Nanobody variants against a putative acyl-CoA thioester hydrolase

Target, a putative acyl-CoA thioester hydrolase from Hyphomicrobiales: MDASAAALPLVRTLTLPSEANLNGGVFGGWIMAELDKAAGLLGMRRARGACSTVAVENLRFLAPLRVGEEFSIYGEVESVGRSSMRLKLDGFAASPSGGEQRRVVEALFVSVALDADGRSRPVP

Starting nanobody, numbered sequentially along the chain: QLQLVESGGGLVQAGGSMRLSCAASGTIINNEMGWHRQAPGKQRELVAKIFFTNPDYDDSVKGRFTISRDNTKNTVYLQMNSLKVEDTAVYYCAAWDLVDDFKPYWGQGTQVTVSS

Folding the sequences together gives this model.
Amino acid sequence: MDASAAALPLVRTLTLPSEANLNGGVFGGWIMAELDKAAGLLGMRRARGACSTVAVENLRFLAPLRVGEEFSIYGEVESVGRSSMRLKLDGFAASPSGGEQRRVVEALFVSVALDADGRSRPVP
Amino acid sequence: QLQLVESGGGLVQAGGSMRLSCAASGTIINNEMGWHRQAPGKQRELVAKIFFTNPDYDDSVKGRFTISRDNTKNTVYLQMNSLKVEDTAVYYCAAWDLVDDFKPYWGQGTQVTVSS
């Protein structure tokens, strides 16, 4: 089956030794930072402007992410409120030399659209 | 279910001051809160709102009214100074749960009457 119909990732990066925890895995704080960057990209595109994360729900680390792996984050807008957006994110690990992806993290981010003065505004 | 209870309204002379309070019962995390008012025969209109610590005011009240909140008490305040007869209205507290941001919660309102 051709994967060319799949959405592009919001983030795709290589995990480096600088991100390692004490056990050779990738530090969960780094993964959470990458998820927030992905949510920011998705939210700013949907809101056509600035946004800010106000909540993270249902964050689950489903499998280990190892240093040296490719980490990819995909997302979609789940729903839109008055000024908020619920952004569903999924993170995947793969060997940098190719192979099957495995799902390693999921989360729901809630972002609020902002105007130029940092006040809440309606999502267009 | 979030409930909002306004207090502090009443009668005041023009040029005077008054402080409104709105206490929320229930969990209000990451909420936007504010004040609206409705004068007789008029539509309900925004007076002030606060997103985290960033306030926003209608032009008619800038410099005279100050909105603030105390998250430890789940309470929002409206300090109203230099009151004018035109400020006479029922003042309503409003809150939005930004995590589930479909509609506002409203209080029952408190009457503010400014006499000349």

All structures and binding outcomes here were predicted by computer, and none was measured.

Round 1. The binder's CDR3 received D101A, and the modelled interface deteriorated. D101 had formed a salt bridge with target R82 and hydrogen bonds to the backbone of R82, S83 and S84. An alanine side chain could offer neither, and the variant had no reliable pose.

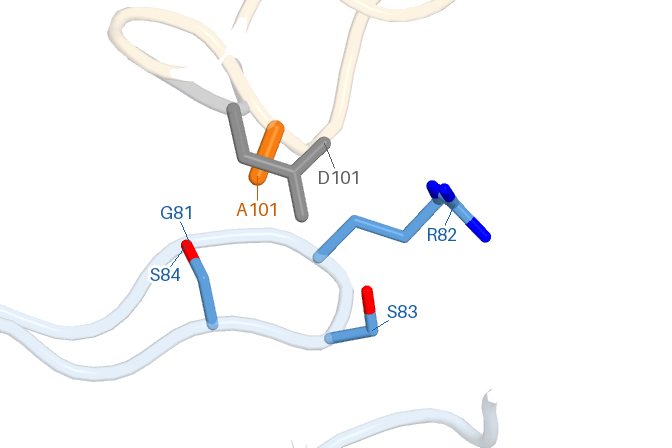
D101A overlaid on the earlier pose, with the old side chain gray, the new one orange and target G81, R82, S83 and S84 blue. Only one of the repeated predictions is pictured each time, with dashes for its possible hydrogen bonds; the text goes by what most predictions agree on, which may be fewer bonds.

Round 2. With D101T, the modelled interface deteriorated and the binder could not be placed with confidence. Threonine's neutral hydroxyl was apparently no substitute for the carboxylate.

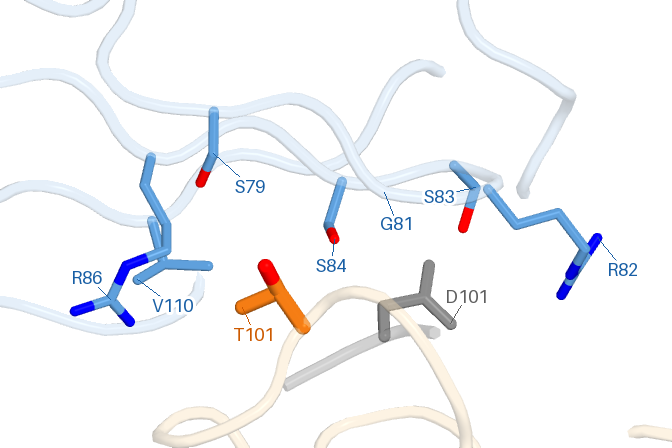
D101T near target G81, R82, S83 and S84.

Round 3. D101E caused the modelled interface to deteriorate, leaving the pose uncertain. Glutamate kept the charge but added a methylene, which suggested that reach also mattered at the target's R82 loop.

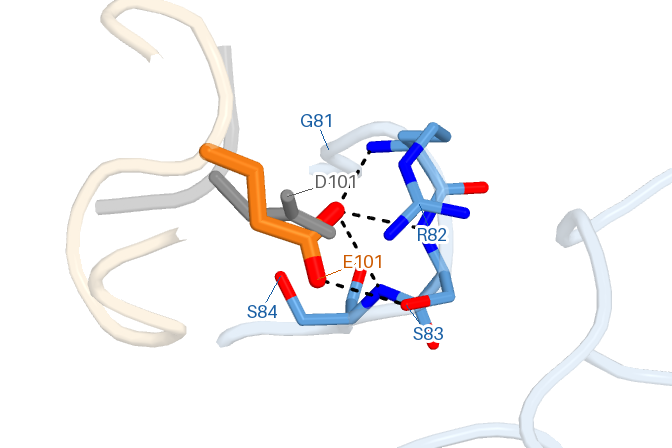
D101E beside target residues G81 through S84.

Round 4. After D101H, the modelled interface deteriorated, again without a dependable pose. A bulkier ring lacking negative charge probably could not reproduce aspartate's hydrogen bonds. The starting sequence remained the working design.

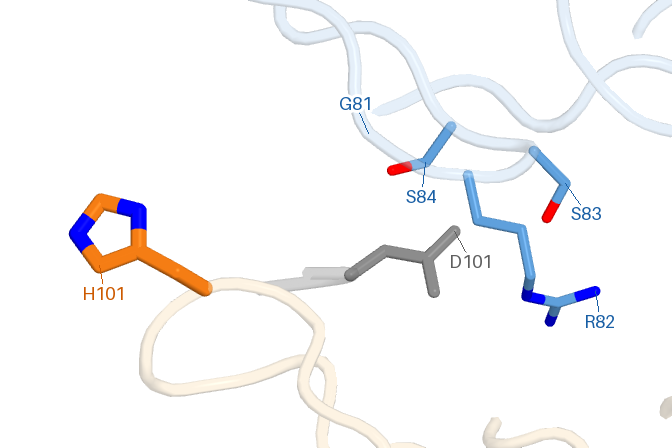
D101H overlaid on the earlier pose at target G81 through S84.

Round 5. W96H in CDR3 improved the modelled interface and entered the working design. Tryptophan had rested against target R82, which histidine only grazed. Binder V99, D101 and F102 gained packing against target A55, G81 and S83, respectively, so the smaller ring may have let CDR3 settle differently. Target R82 lost both its salt bridge to binder E32 and its proximity to the like-charged binder K49, while binder N30 lost its hydrogen bond to the backbone of target V54.

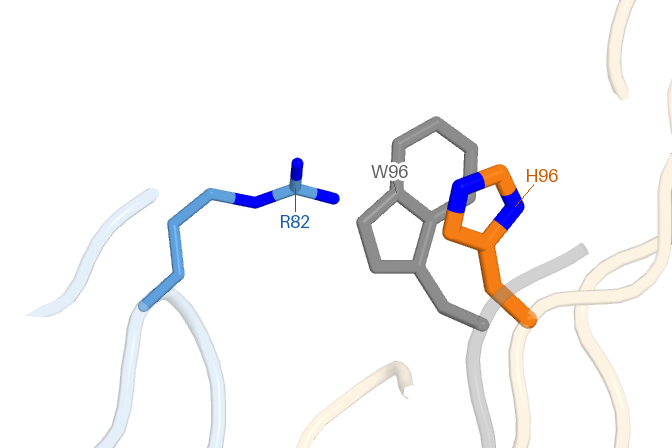
W96H next to target R82.

Round 6. F52H, L98V and D101G were made together, and the modelled interface deteriorated sharply. Binder F52 and L98 had both touched target V54, while D101 had hydrogen-bonded to target S84 and the R82 backbone. No trustworthy pose remained. Reduced hydrophobic contact and lost polar bonds were both plausible causes, but could not be separated.

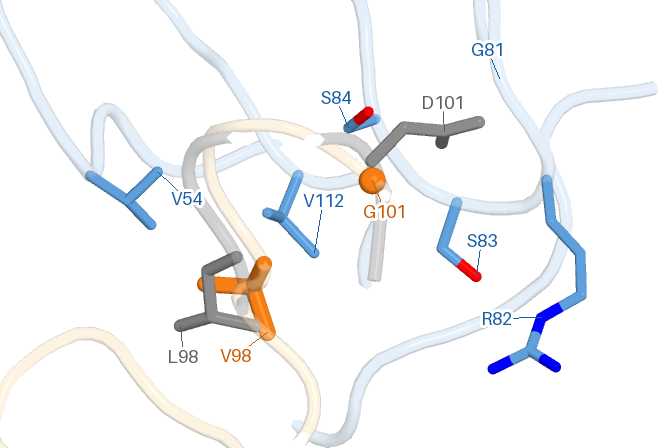
L98V and D101G overlaid on the earlier pose near target V54, R82, S84 and V112.

Round 7. F102Y in CDR3 brought a large deterioration in the modelled interface. Phenylalanine had lain against target S83, S84, V112 and S120, whereas the tyrosine variant had no convincing placement. The added hydroxyl may have been too crowded or too costly to bury.

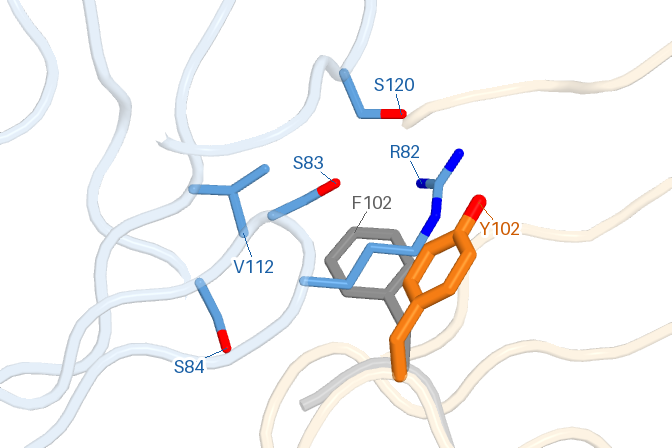
F102Y among target S83, S84, V112 and S120.

Round 8. With F51W in CDR2, the modelled interface deteriorated greatly. F51 had fitted against target V112, L114 and S120, a largely hydrophobic patch. The larger indole probably did not fit there, though the pose was too uncertain to show it.

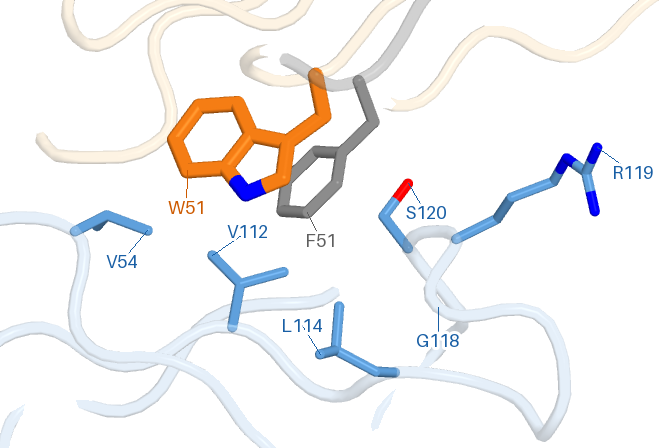
F51W facing target V54, V112, L114 and S120.

Round 9. P104D in CDR3 improved the modelled interface greatly and joined H96 in the working design. Proline had made no consistent contact, but aspartate formed a salt bridge with target R82, a likely source of the gain. Binder H96 also gained a hydrogen bond to R82, F51 reached target V54, and N54 bonded to the backbone of target D117. Binder L98 left V54, and D101 lost its contacts with target G81 and the R82 backbone.

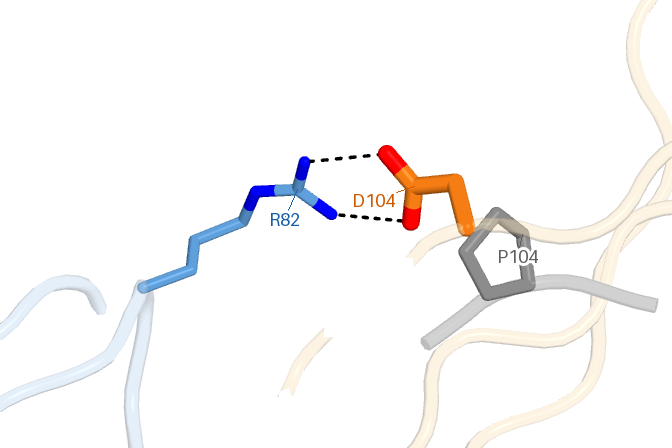
P104D next to target R82.

Round 10. E32D, F52R and H96E together left the modelled interface essentially unchanged and were not carried forward. Binder D32 kept the hydrogen bond to target S120, and R52 traded packing on target V54 for hydrogen bonds to S52 and the T53 backbone. Binder E96 formed a salt bridge with target R82 and hydrogen bonds with S83. The lost packing, or the new proximity of binder D56 to the like-charged target D115, may have offset these gains.

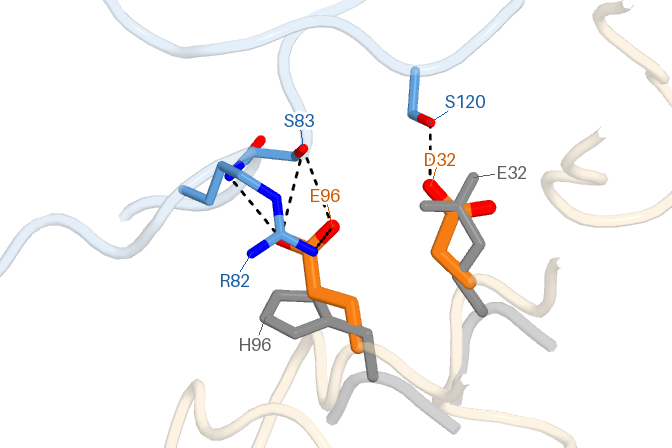
H96E and E32D with target R82, S83 and S120.

Round 11. K49N in CDR2 made the modelled interface deteriorate severely. Lysine had only brushed target S120, and asparagine made no lasting contact. The contacts did not explain so large an effect.

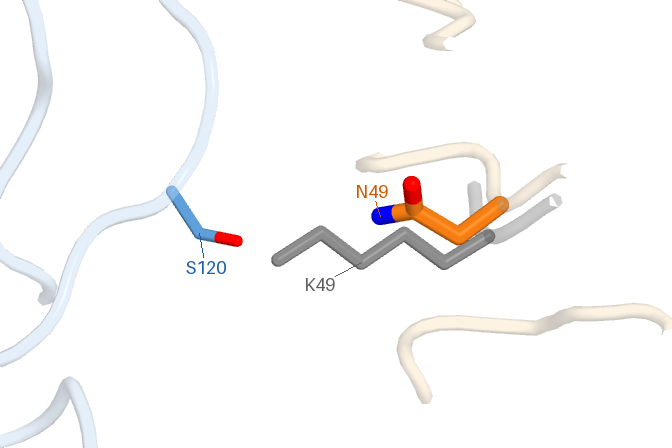
K49N near target S120.

Round 12. Under F102R, the modelled interface deteriorated sharply. In the working design, F102 now lay against target V80, G81, S84 and R86, but arginine held none of these contacts, and binder V99 left target A55. Binder D101 regained contacts with the target loop without making up the loss. A flexible cation probably suited this ring-binding surface beside R86 poorly.

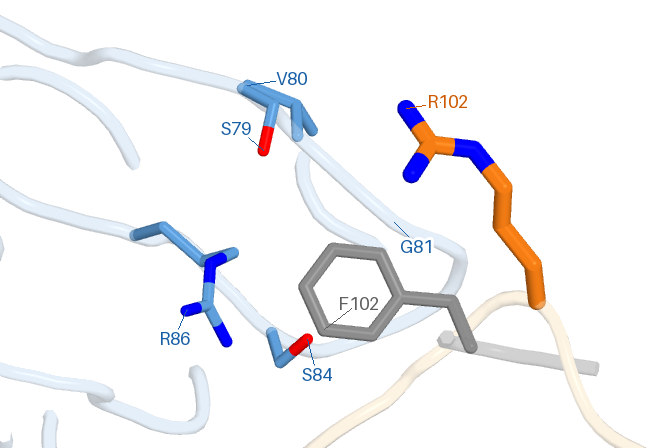
F102R with target V80, G81, S84 and R86.

Round 13. N31Y, F52R and H96E were combined, and the modelled interface improved, making this the working design. Binder R52 hydrogen-bonded to target S52 and the T53 backbone while preserving the packing on V54. Binder E96 replaced histidine's hydrogen bond to target R82 with a salt bridge, and binder E32 regained its own bridge as D104 lost one. Position 31 had no steady contact before or after. Compared with round 10, this variant kept E32 and carried Y31, so no single mutation could be credited.

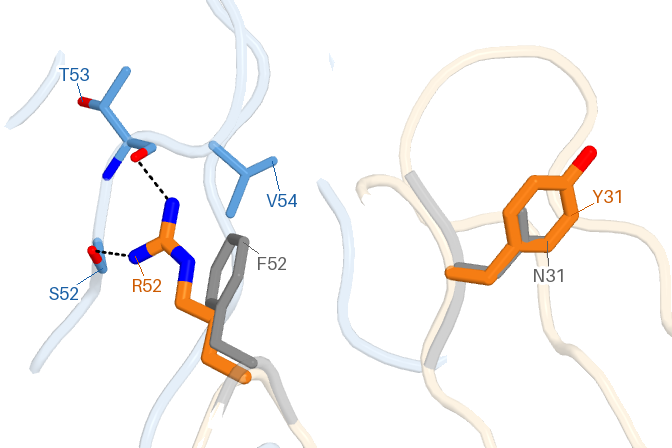
F52R and N31Y with target S52, T53 and V54.

Round 14. E32R, F51I and F102Y produced a severe deterioration of the modelled interface, with no reliable pose. Binder E32 had paired with target R82, which arginine would be expected to repel. F51 had covered target V54, V112, L114 and S120, perhaps too broad a patch for isoleucine, and F102Y had already fared badly alone. Any of the three could have contributed.

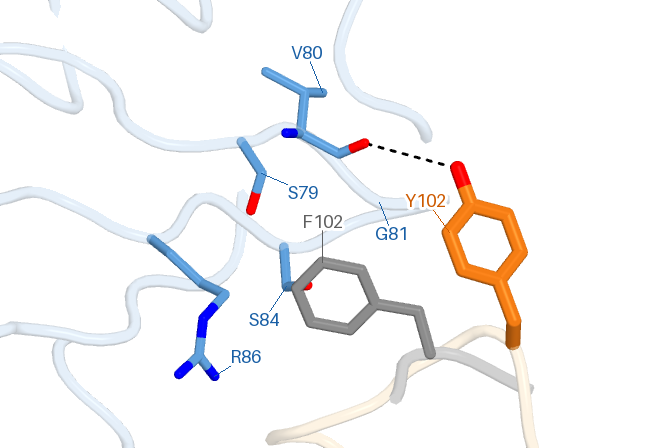
F102Y beside target V80, G81, S84 and R86.

Round 15. When E96D was introduced, the modelled interface deteriorated. Aspartate kept the salt bridge to target R82 but lost the packing against it, suggesting that glutamate's extra methylene supplied useful contact.

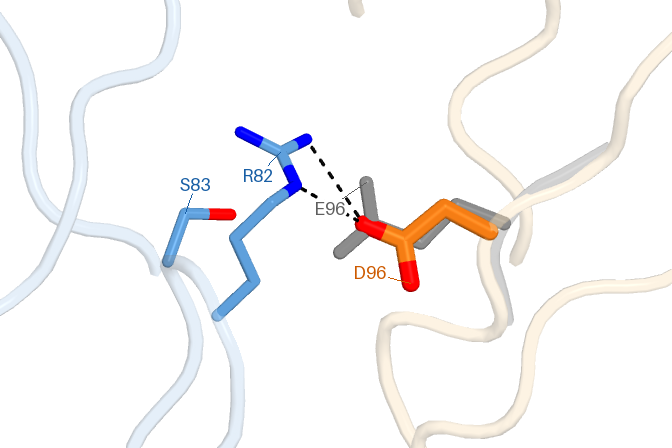
E96D near target R82 and S83.

Round 16. F102E led the modelled interface to deteriorate greatly. Glutamate retained none of the ring's contacts with target V80, G81, S84 and R86, and binder V99 again left target A55. Since both charges and tyrosine had fared badly, the position appeared to need a nonpolar side chain.

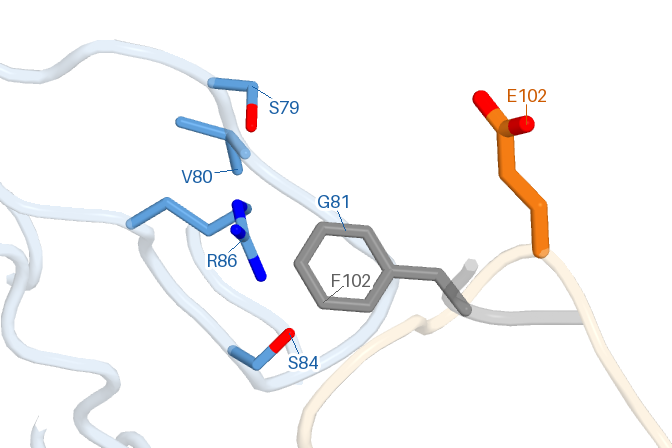
F102E facing target V80, G81, S84 and R86.

Round 17. CDR2 received R52Y, P55E and D56L, and the modelled interface deteriorated sharply. Binder R52 had engaged target S52 through V54, while P55 had bonded through its backbone to target R119 and D56 had leaned on that arginine. The variant could not be positioned confidently. Lost hydrogen bonds or lost proline rigidity might have been responsible, but the mutations were not tested separately.

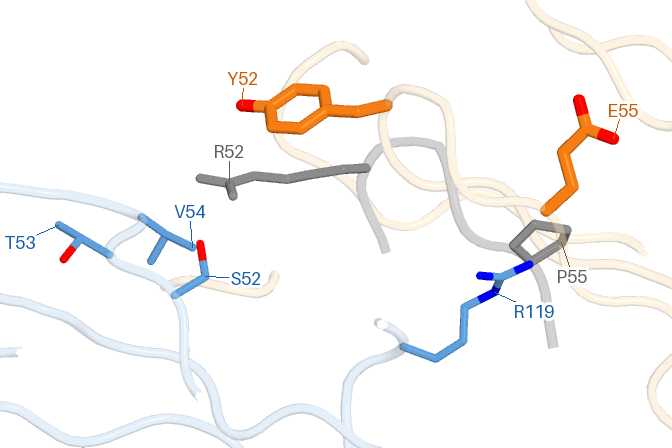
R52Y and P55E with target S52, T53, V54 and R119.

Round 18. With L98I, the modelled interface deteriorated greatly. Leucine had touched target V112 and made a backbone hydrogen bond to S84, whereas isoleucine touched target V54 instead. Salt bridges also shifted, with binder D104 replacing E32 at target R82 and binder D56 pairing with target R119. Branching nearer the backbone may have displaced this part of CDR3.

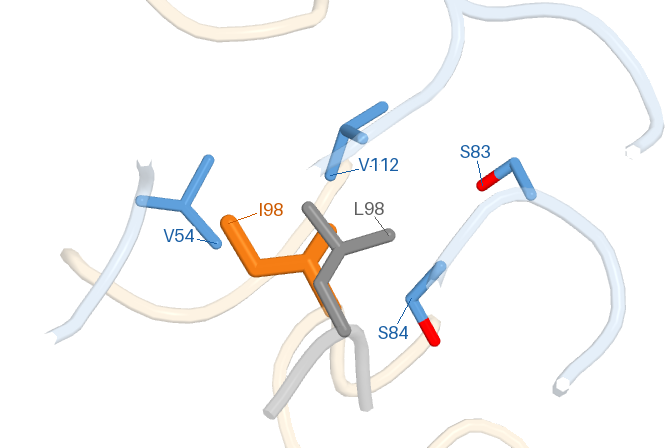
L98I among target V54, S83, S84 and V112.

The best design was that of round 13. It carried N31Y, F52R, W96E and P104D, and its confidently modelled interface was greatly improved over the start.

Final nanobody: QLQLVESGGGLVQAGGSMRLSCAASGTIINYEMGWHRQAPGKQRELVAKIFRTNPDYDDSVKGRFTISRDNTKNTVYLQMNSLKVEDTAVYYCAAEDLVDDFKDYWGQGTQVTVSS

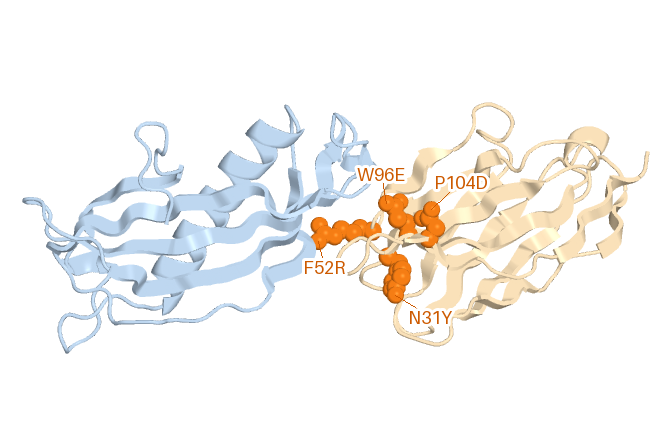
The final complex, with the target pale blue, the binder pale orange and side chains that differ from the start as orange spheres.

The predictions favored a binder with closely fitted nonpolar side chains: F51 on target V54, V112 and L114, L98 on target V112, and F102 against target V80, G81, S84 and R86. Around target R82 they favored acidic binder residues, with E32 and E96 forming salt bridges and glutamate preferred to aspartate at 96. D104 brought a large gain, although its salt bridge did not persist. Binder R52, tested only in combination, offered both hydrogen bonds and packing along the target strand from S52 to V54.

The predictions disfavored tryptophan at binder position 51, beta branching at 98, and a hydroxyl or either charge at 102. They also supported keeping K49, for reasons the contacts did not reveal, and D101, which tolerated none of the early replacements even though it was not among the final design's contacts.